# A nanobody against a type-4 uracil-DNA glycosylase

The target is a type-4 uracil-DNA glycosylase from Actinomycetota, a member of a family of repair enzymes that remove uracil from DNA.

Target sequence: MDAAERAAALGAYALEASGCERCGLAATRTRVVYGSGPSAARLMLVGESPGFHEDREGTPFAGRPRELLERLLAGIGMGLDEVYLATVLKCRVPASREPLPEEWGACEPYLYRQLELVRPVVVATLGSFATTLLSGRALGITRAHGQEVEVTLGGRRVLLYPLFHPAAALYTPTMLEVLERDVARLPALLGGDERAPLESAPVAVAPDVRRTPQPVQLGLF

The binder is a 117-residue nanobody, which starts as: EVQLVESGGGLVQPGRSLTLSCAASGSILDYIYLGWYRQAPGKQRELVAAITRFAINYADSVKGRFTISRDNAKNSIYLQMNSLRPEDTALYYCARVGFRDLDRLYWGQGTQVTVSS

Computed backbone of the complex, before any changes:
């Protein structure tokens, strides 16, 4: 699938997602927040879920956290218009509760497809939830931030890079310094201008099924 | 509260295989992260393999030899261990994170794997 076809597919999925009723969040959201940014972005940022302002505005990041993110990226010579922005959940979770397993389970296909189509070099996760989910590591963000790890996402090897969520740094100077330092590493991780992706060869995402016996196969549910 | 019960350990010769099972007393779908850890005598507990809905993570020492899998209908996860070595001798624990406490691990009593001729 070439770049134009991937861009068209992202647009088609965004339209399909706008009417999604796969989980109970459809009853309480204002609108689906699918994601935004270039279909060929080298950097993809992944947060947990839309908040109140994101839900109202239809954007993956809004308000002061978005403003801080813009400043951090500007500090490394990037604009938000160069980055693909997404969240694990596409619909607002009601205030004062955590997402339910059936909610993120029903919603995960959208993020997986975005990863397949965008083909980022670096996936920066914002906060503990996205980091744990996408990395397969139980290191919480306090221990994981600023430490890149190679993972397979969307059928491709990518460099996953955990970051504190910008909201955590809005009013905490020491946290802001940490986030600035971590973001400053992104250009090196991206490999500079015109570099090929870190890995272009096919990569298996499922457990190695060639080793038998396997107690569980994908798709047997 | 979901309980985790490991089984399938035992004494095996080097080069042989074992399958460990971990049965949960409730739904494992409630947990974003599930995994296997091990603790050899005199060492700290270390990650062996972990699985989320997006990713599988293996310790370098077991890549290519061990495979983690899950069966949501049976509320179970498995560890297929091939080409076992004496260094794999340890007490193996099934683990989960909390629903709200993603950087704290909860695990069962463990099952002993001993690889010896």
């Amino acid at each position: 699938m070439d770049a134009a076809e991937r861009a068209a597919a992202l647009g088609a999925y965004a339209l399909e997602a706008s009417g999604c009723e796969r989980c109970g969040l459809a009853a309480t959201r204002t609108r689906v927040v699918y994601g935004s940014g270039p279909s060929a972005a080298r950097l993809m940022l992944v947060g947990e879920s839309p908040g109140f302002h994101e839900d109202r505005e239809g954007t993956p990041f809004a308000g002061r956290p978005r403003e801080l993110l813009e400043r951090l990226l500007a500090g490394i010579g990037m604009g938000l218009d160069e980055v693909y922005l997404a969240t694990v959940l596409k619909c607002r979770v009601p205030a004062s509760r955590e997402p339910l397993p059936e909610e993120w389970g029903a919603c995960e296909p959208y993020l997986y497809r975005q990863l397949e189509l965008v083909r980022p070099v670096v996936v920066a996760t914002l906060g503990s939830f996205a980091t744990t989910l996408l990395s397969g590591r139980a290191l919480g963000i306090t221990r994981a931030h600023g430490q890149e790890v190679e993972v397979t996402l969307g059928g491709r090897r990518v460099l996953l890079y955990p970051l504190f969520h910008p909201a955590a740094a809005l009013y905490t100077p020491t946290m802001l310094e940490v986030l600035e330092r971590d973001v400053a590493r992104l250009p090196a991780l991206l490999g500079g201008d015109e570099r090929a992706p870190l890995e272009s060869a096919p990569v298996a995402v499922a457990p190695d099924v060639r080793r038998t016996p396997q107690p569980v196969q994908l798709g047997l549910f | 509260e979901v309980q985790l019960v490991e089984s399938g350990g035992g004494l095996v010769q080097p080069g042989r295989s074992l399958t460990l099972s971990c049965a949960a007393s409730g739904s494992i779908l409630d947990y974003i992260y599930l995994g296997w850890y091990r603790q050899a005598p005199g060492k700290q507990r270390e990650l062996v393999a972990a699985i989320t809905r997006f990713a599988i993570n293996y310790a370098d020492s077991v890549k290519g030899r061990f495979t983690i899998s899950r069966d949501n209908a049976k509320n179970s996860i498995y560890l297929q261990m091939n080409s076992l070595r004496p260094e794999d001798t340890a007490l193996y624990y099934c683990a989960r994170v909390g629903f709200r406490d993603l950087d704290r691990l909860y695990w069962g009593q463990g099952t002993q794997v001993t690889v010896s001729s």

Numbering runs sequentially along each chain and follows no antibody scheme. The site on the target comprises a helical surface carrying W104, E108, Y112, F129, T132 and L133, and an adjoining loop from G136 to G140. All structures and effects on binding here are computed predictions, with nothing measured.

## The edge near target P101

The first variant combines L29→W in CDR1 with F99→I in CDR3. Binder L29 only grazes target P101 and W104, while F99 rests against target L100 and P101. The model reports impaired binding relative to the starting design. It finds no reliable pose, so I cannot tell whether the added bulk at 29 or the lost ring at 99 is responsible.

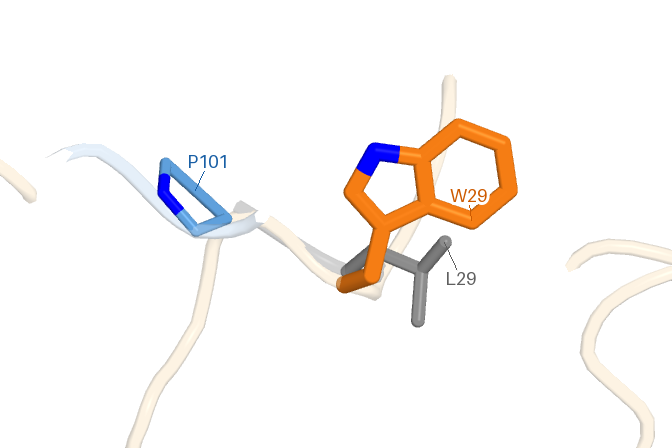
L29→W beside target P101, with the variant laid onto the starting pose, the old side chain gray, the new one orange and the target blue. Each close-up shows one of several predicted models, with close polar atoms joined by dashes; the discussion ignores those that don't recur across predictions.

## CDR2 at the target backbone

Next come T52→Y and I56→F. Binder T52 lies against target L133 and hydrogen-bonds to its backbone, whereas I56 makes no persistent contact. Modelled with the target, this variant seems a far weaker binder, and the starting design remains the current lead. The complex is too uncertain to read. I suspect tyrosine cannot fit where threonine approaches the backbone, although the edit at 56 may contribute.

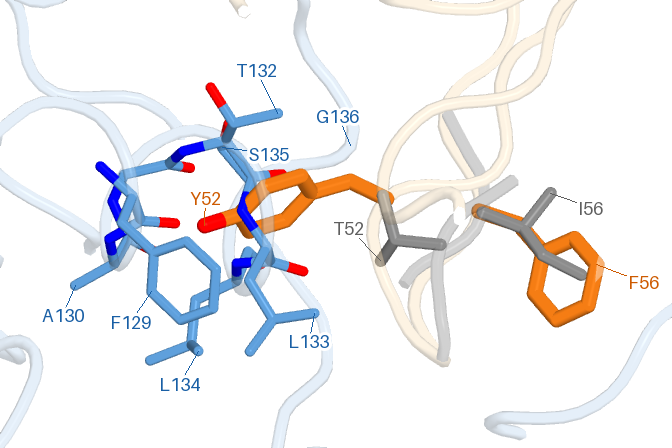
T52→Y and I56→F superposed on the starting pose, alongside target F129 through G136.

## CDR3 and CDR1 around target P101 and W104

F99→Y adds a hydroxyl to the binder ring that meets target L100 and P101. Here predicted binding is essentially unaffected, and the edit is not kept. The pose shifts, and Y99 touches P101 but no longer L100. The hydroxyl has no evident partner on the target, which may be why it brings no gain.

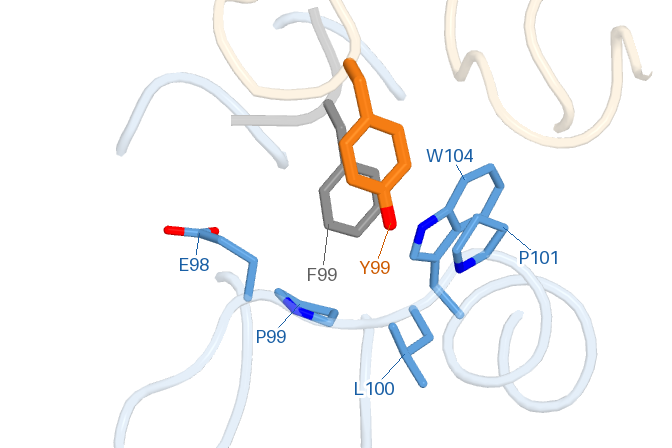
F99→Y with target E98, P99, L100, P101 and W104.

Y31→I replaces a CDR1 residue that has no steady contact with the target. The edit is predicted to weaken binding and is dropped. No dependable pose emerges, and the contacts do not explain the loss. Perhaps the tyrosine helps shape CDR1 for its neighbours.

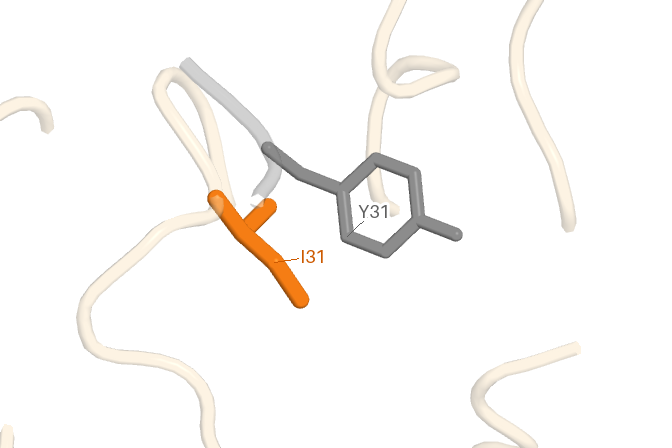
Y31→I, with no target residue near enough to be drawn.

I32→V trims a binder side chain nestled among target W104, F129, T132 and L133. With this edit, binding is expected to stay about the same, so the current lead keeps isoleucine. The nanobody shifts and valine reaches the same residues, suggesting that either branched side chain can serve this largely nonpolar patch.

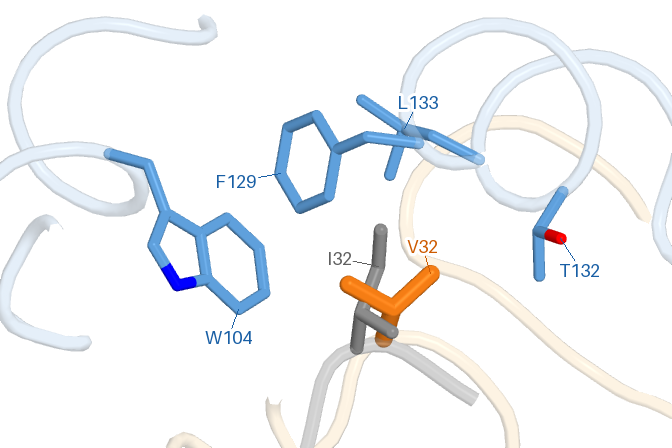
I32→V among target W104, F129, T132 and L133.

## CDR2 along the helices

T52→W changes, on its own, the binder threonine that hydrogen-bonds to the backbone of target L133. The model returns greatly impaired binding, and T52 stays. There is no trustworthy pose, but an indole is probably too large for this spot and unable to reproduce the hydroxyl's bond.

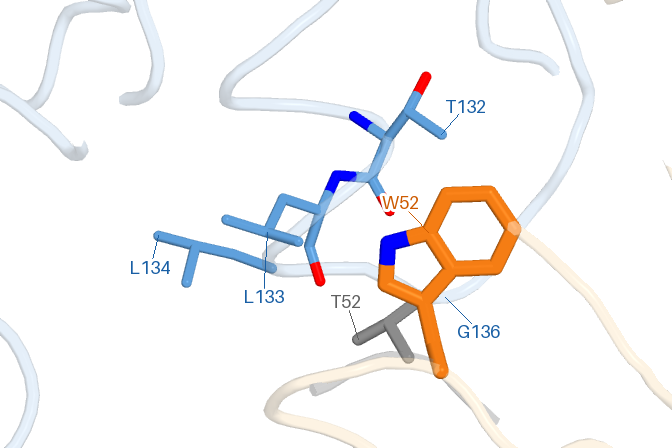
T52→W near target T132, L133, L134 and G136.

F54→V shrinks a binder residue whose ring lies against target E108, L111, Y112, L133 and L134. In the modelled complex this variant appears to bind far more weakly, and it is set aside. Its placement is uncertain. The phenyl ring bridges the helical segments, and valine presumably lacks the reach to do so.

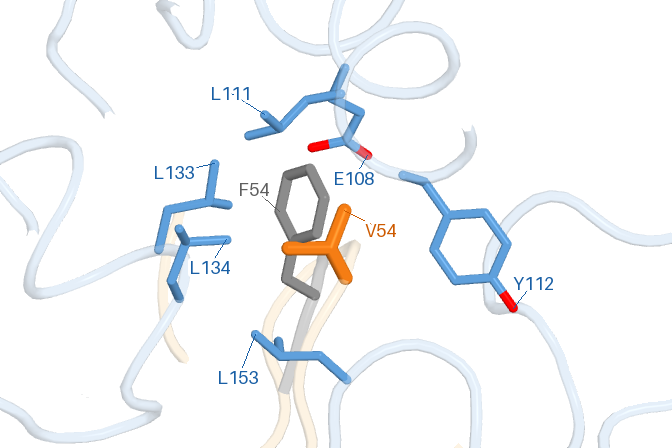
F54→V amid target E108, L111, Y112, L133, L134 and L153.

T52→V and N57→T alter the binder residues that hydrogen-bond to the target backbone at L133 and G136, respectively. For this pair, predicted binding suffers badly, and neither edit is retained. The nanobody finds no convincing pose. Valine has threonine's shape without its hydroxyl, and threonine is shorter than asparagine, so lost hydrogen bonds are a plausible cause, though I cannot divide the effect between the edits.

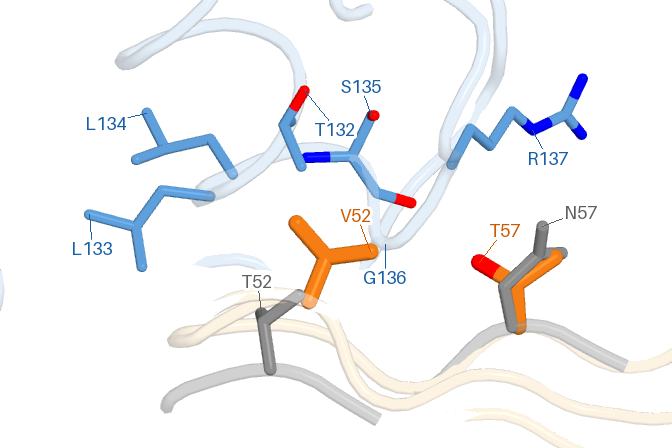
T52→V and N57→T overlaid on the starting pose, beside target T132 through R137.

## The target surface from S128 to A138

Y33→L replaces the CDR1 ring lying across target T132, G136, R137 and A138. The edit is predicted to strengthen binding, and this variant becomes the current lead. Leucine touches the same residues in a shifted pose, so the list of partners does not explain the gain. My inference is that a smaller nonpolar side chain lets the nanobody settle more comfortably against the loop.

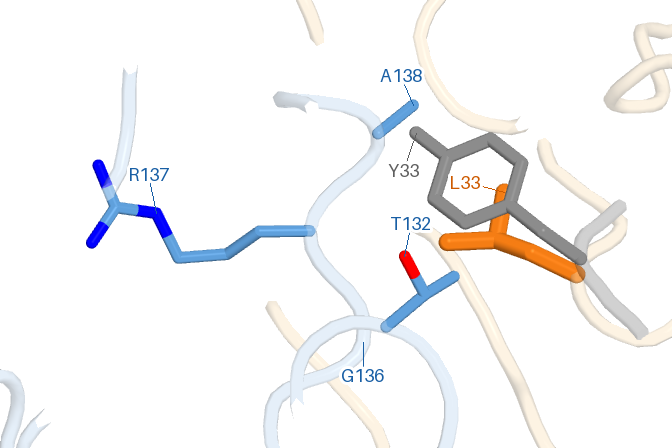
Y33→L against target T132, G136, R137 and A138.

On that background, L102→V shortens a CDR3 residue that now contacts target S128 and F129. With valine in place, computed binding is enhanced, and the current lead now carries both L33 and V102. The pose moves again: V102 keeps those partners and adds target T132, while binder F99 picks up target W104 and F129. The shorter side chain may let CDR3 draw closer to the helices.

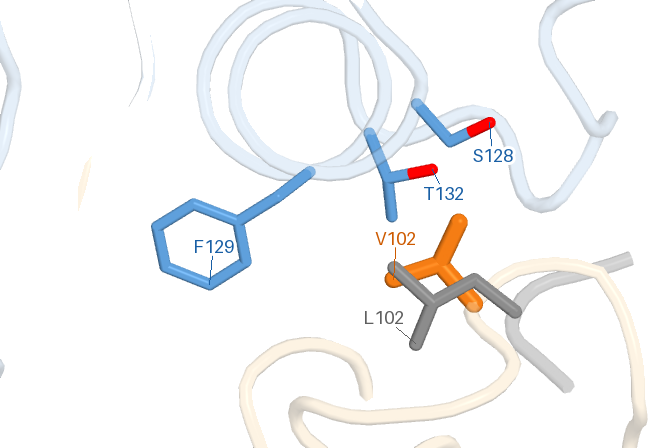
L102→V next to target S128, F129 and T132.

The next variant pairs L33→E with R100→Y. In the current lead, binder L33 covers target T132 and G136 through A138, and binder R100 forms a salt bridge with target E98. The prediction is severely impaired binding, so both edits are discarded. No pose is reliable enough to inspect. Burying a carboxylate in place of leucine could be costly, as could giving up the salt bridge, and this variant does not separate the two.

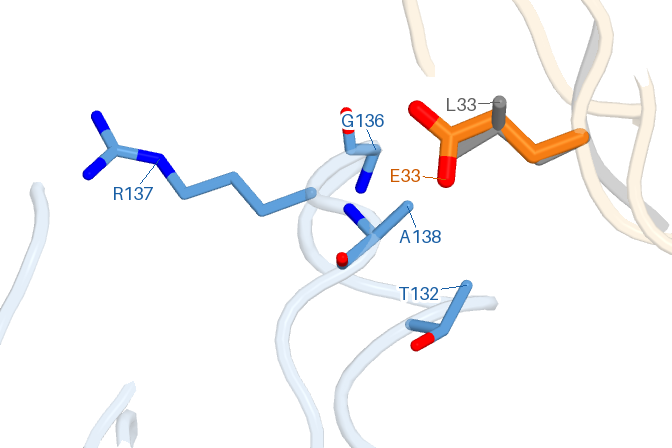
L33→E placed on the current lead's pose, with target T132, G136, R137 and A138.

## The nonpolar patches between the helices

I32→D and F54→I come together. Binder I32 now sits against target W104, F129 and T132, and F54 reaches target E108, L111, Y112, L115, L133, L134 and L153. As modelled, this variant looks a much weaker binder, and the current lead stands. Its binding geometry is unresolved. Either edit could account for that, since aspartate brings charge to an aromatic patch and isoleucine, like valine earlier, lacks the broad ring at 54.

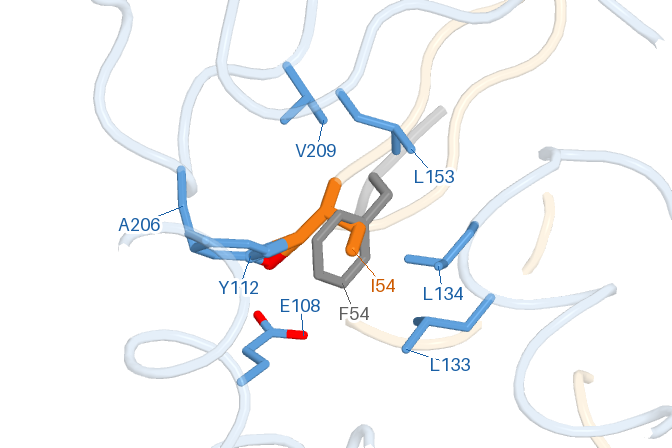
F54→I with nearby target residues, including E108, Y112, L133, L134 and L153.

## CDR3 and CDR1 beside the target loops

V97→D puts a charge at the base of CDR3, where valine only brushes target A138. Predicted binding suffers in this case, and the edit is not carried forward. D97 has no lasting target contact. The pose shifts, with binder R100 gaining a salt bridge to target E48 while F99 loses target F129. Aspartate may disturb the seating of CDR3 by more than the new salt bridge repays.

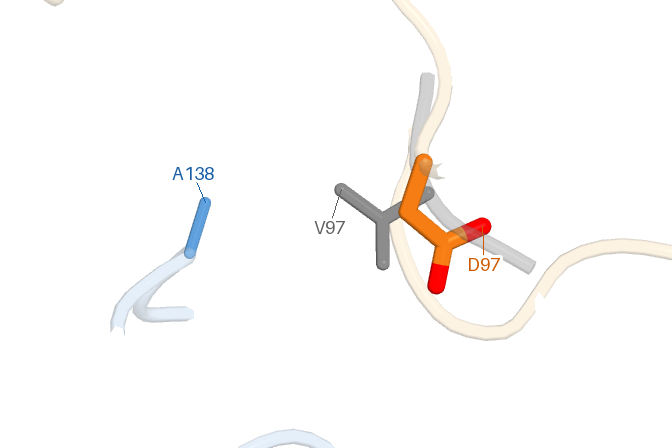
V97→D near target A138.

I32→V and F99→Y now return as a pair. In the current lead, binder I32 touches target W104, F129 and T132, and F99 touches target E98, P99, W104 and F129. Together the edits are predicted to strengthen binding, and both join the current lead. V32 keeps its neighbours and adds target L133. Y99 leaves W104, retains the others, and lies against target E48, to which it hydrogen-bonds.

Each edit alone made little difference to the starting design. The intervening edits may have brought the ring at 99 within reach of E48, giving the hydroxyl a partner. Neither edit is tested alone on this background, however, so the credit belongs to the pair.

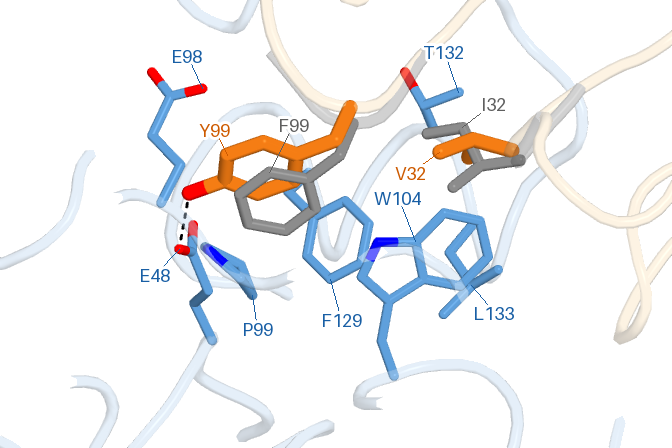
F99→Y and I32→V with target E48, E98, P99, W104, F129, T132 and L133.

L33→Y restores the original binder residue where leucine meets target T132, G136, R137 and A138. With tyrosine back, binding is expected to be sharply reduced, and leucine stays. Y33 touches the same residues, so again the contacts offer no explanation. The result agrees with the earlier swap in the opposite direction and suggests that the ring fits this loop less well.

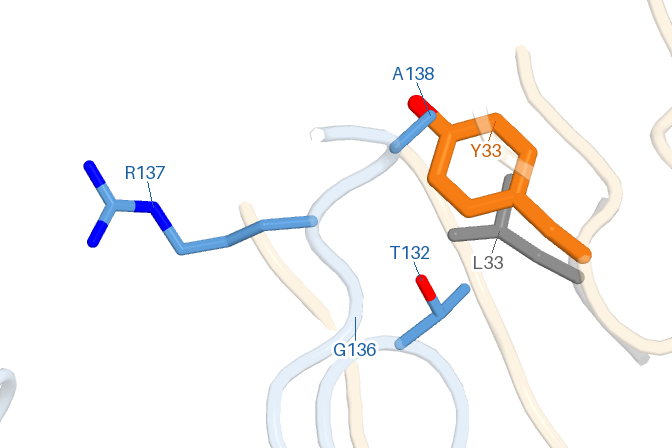
L33→Y beside target T132, G136, R137 and A138.

## The interface as a whole

The best design carries I32→V, Y33→L, F99→Y and L102→V. It is predicted to bind far better than the starting nanobody, and its interface is modelled with confidence.

Final sequence: EVQLVESGGGLVQPGRSLTLSCAASGSILDYVLLGWYRQAPGKQRELVAAITRFAINYADSVKGRFTISRDNAKNSIYLQMNSLRPEDTALYYCARVGYRDVDRLYWGQGTQVTVSS

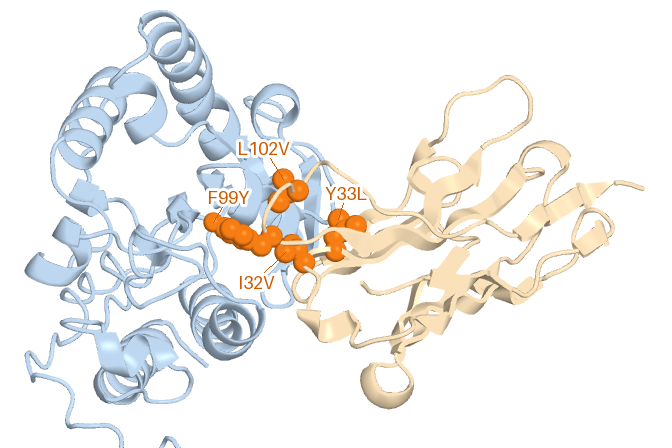
The whole final complex, with the target pale blue, the binder pale orange and the side chains that differ from the start as orange spheres.

For this target, the predictions favor keeping CDR2 as it is. That means an aromatic ring at binder position 54 between the helices, and small polar side chains at 52 and 57 that hydrogen-bond to the target backbone at L133 and G136. Binder R53 and R100 form salt bridges with target E108 and E98, respectively, though neither is tested alone.

Around those contacts, the predictions prefer compact nonpolar side chains: valine or isoleucine at binder 32 against target W104 and F129, leucine at 33 over the G136–A138 loop, and valine at 102 beside target S128 and T132. In that setting, and together with V32, they favor a tyrosine at binder 99 that reaches target E48.

They argue against bulk at binder 52, a smaller aliphatic residue at 54 and tyrosine at 33. Acidic residues at 32 and 33 also look unwise, although that evidence comes from paired edits. Binder Y31 and V97 deserve caution as well, since the replacements tried there lower predicted binding even though those residues make little or no contact with the target.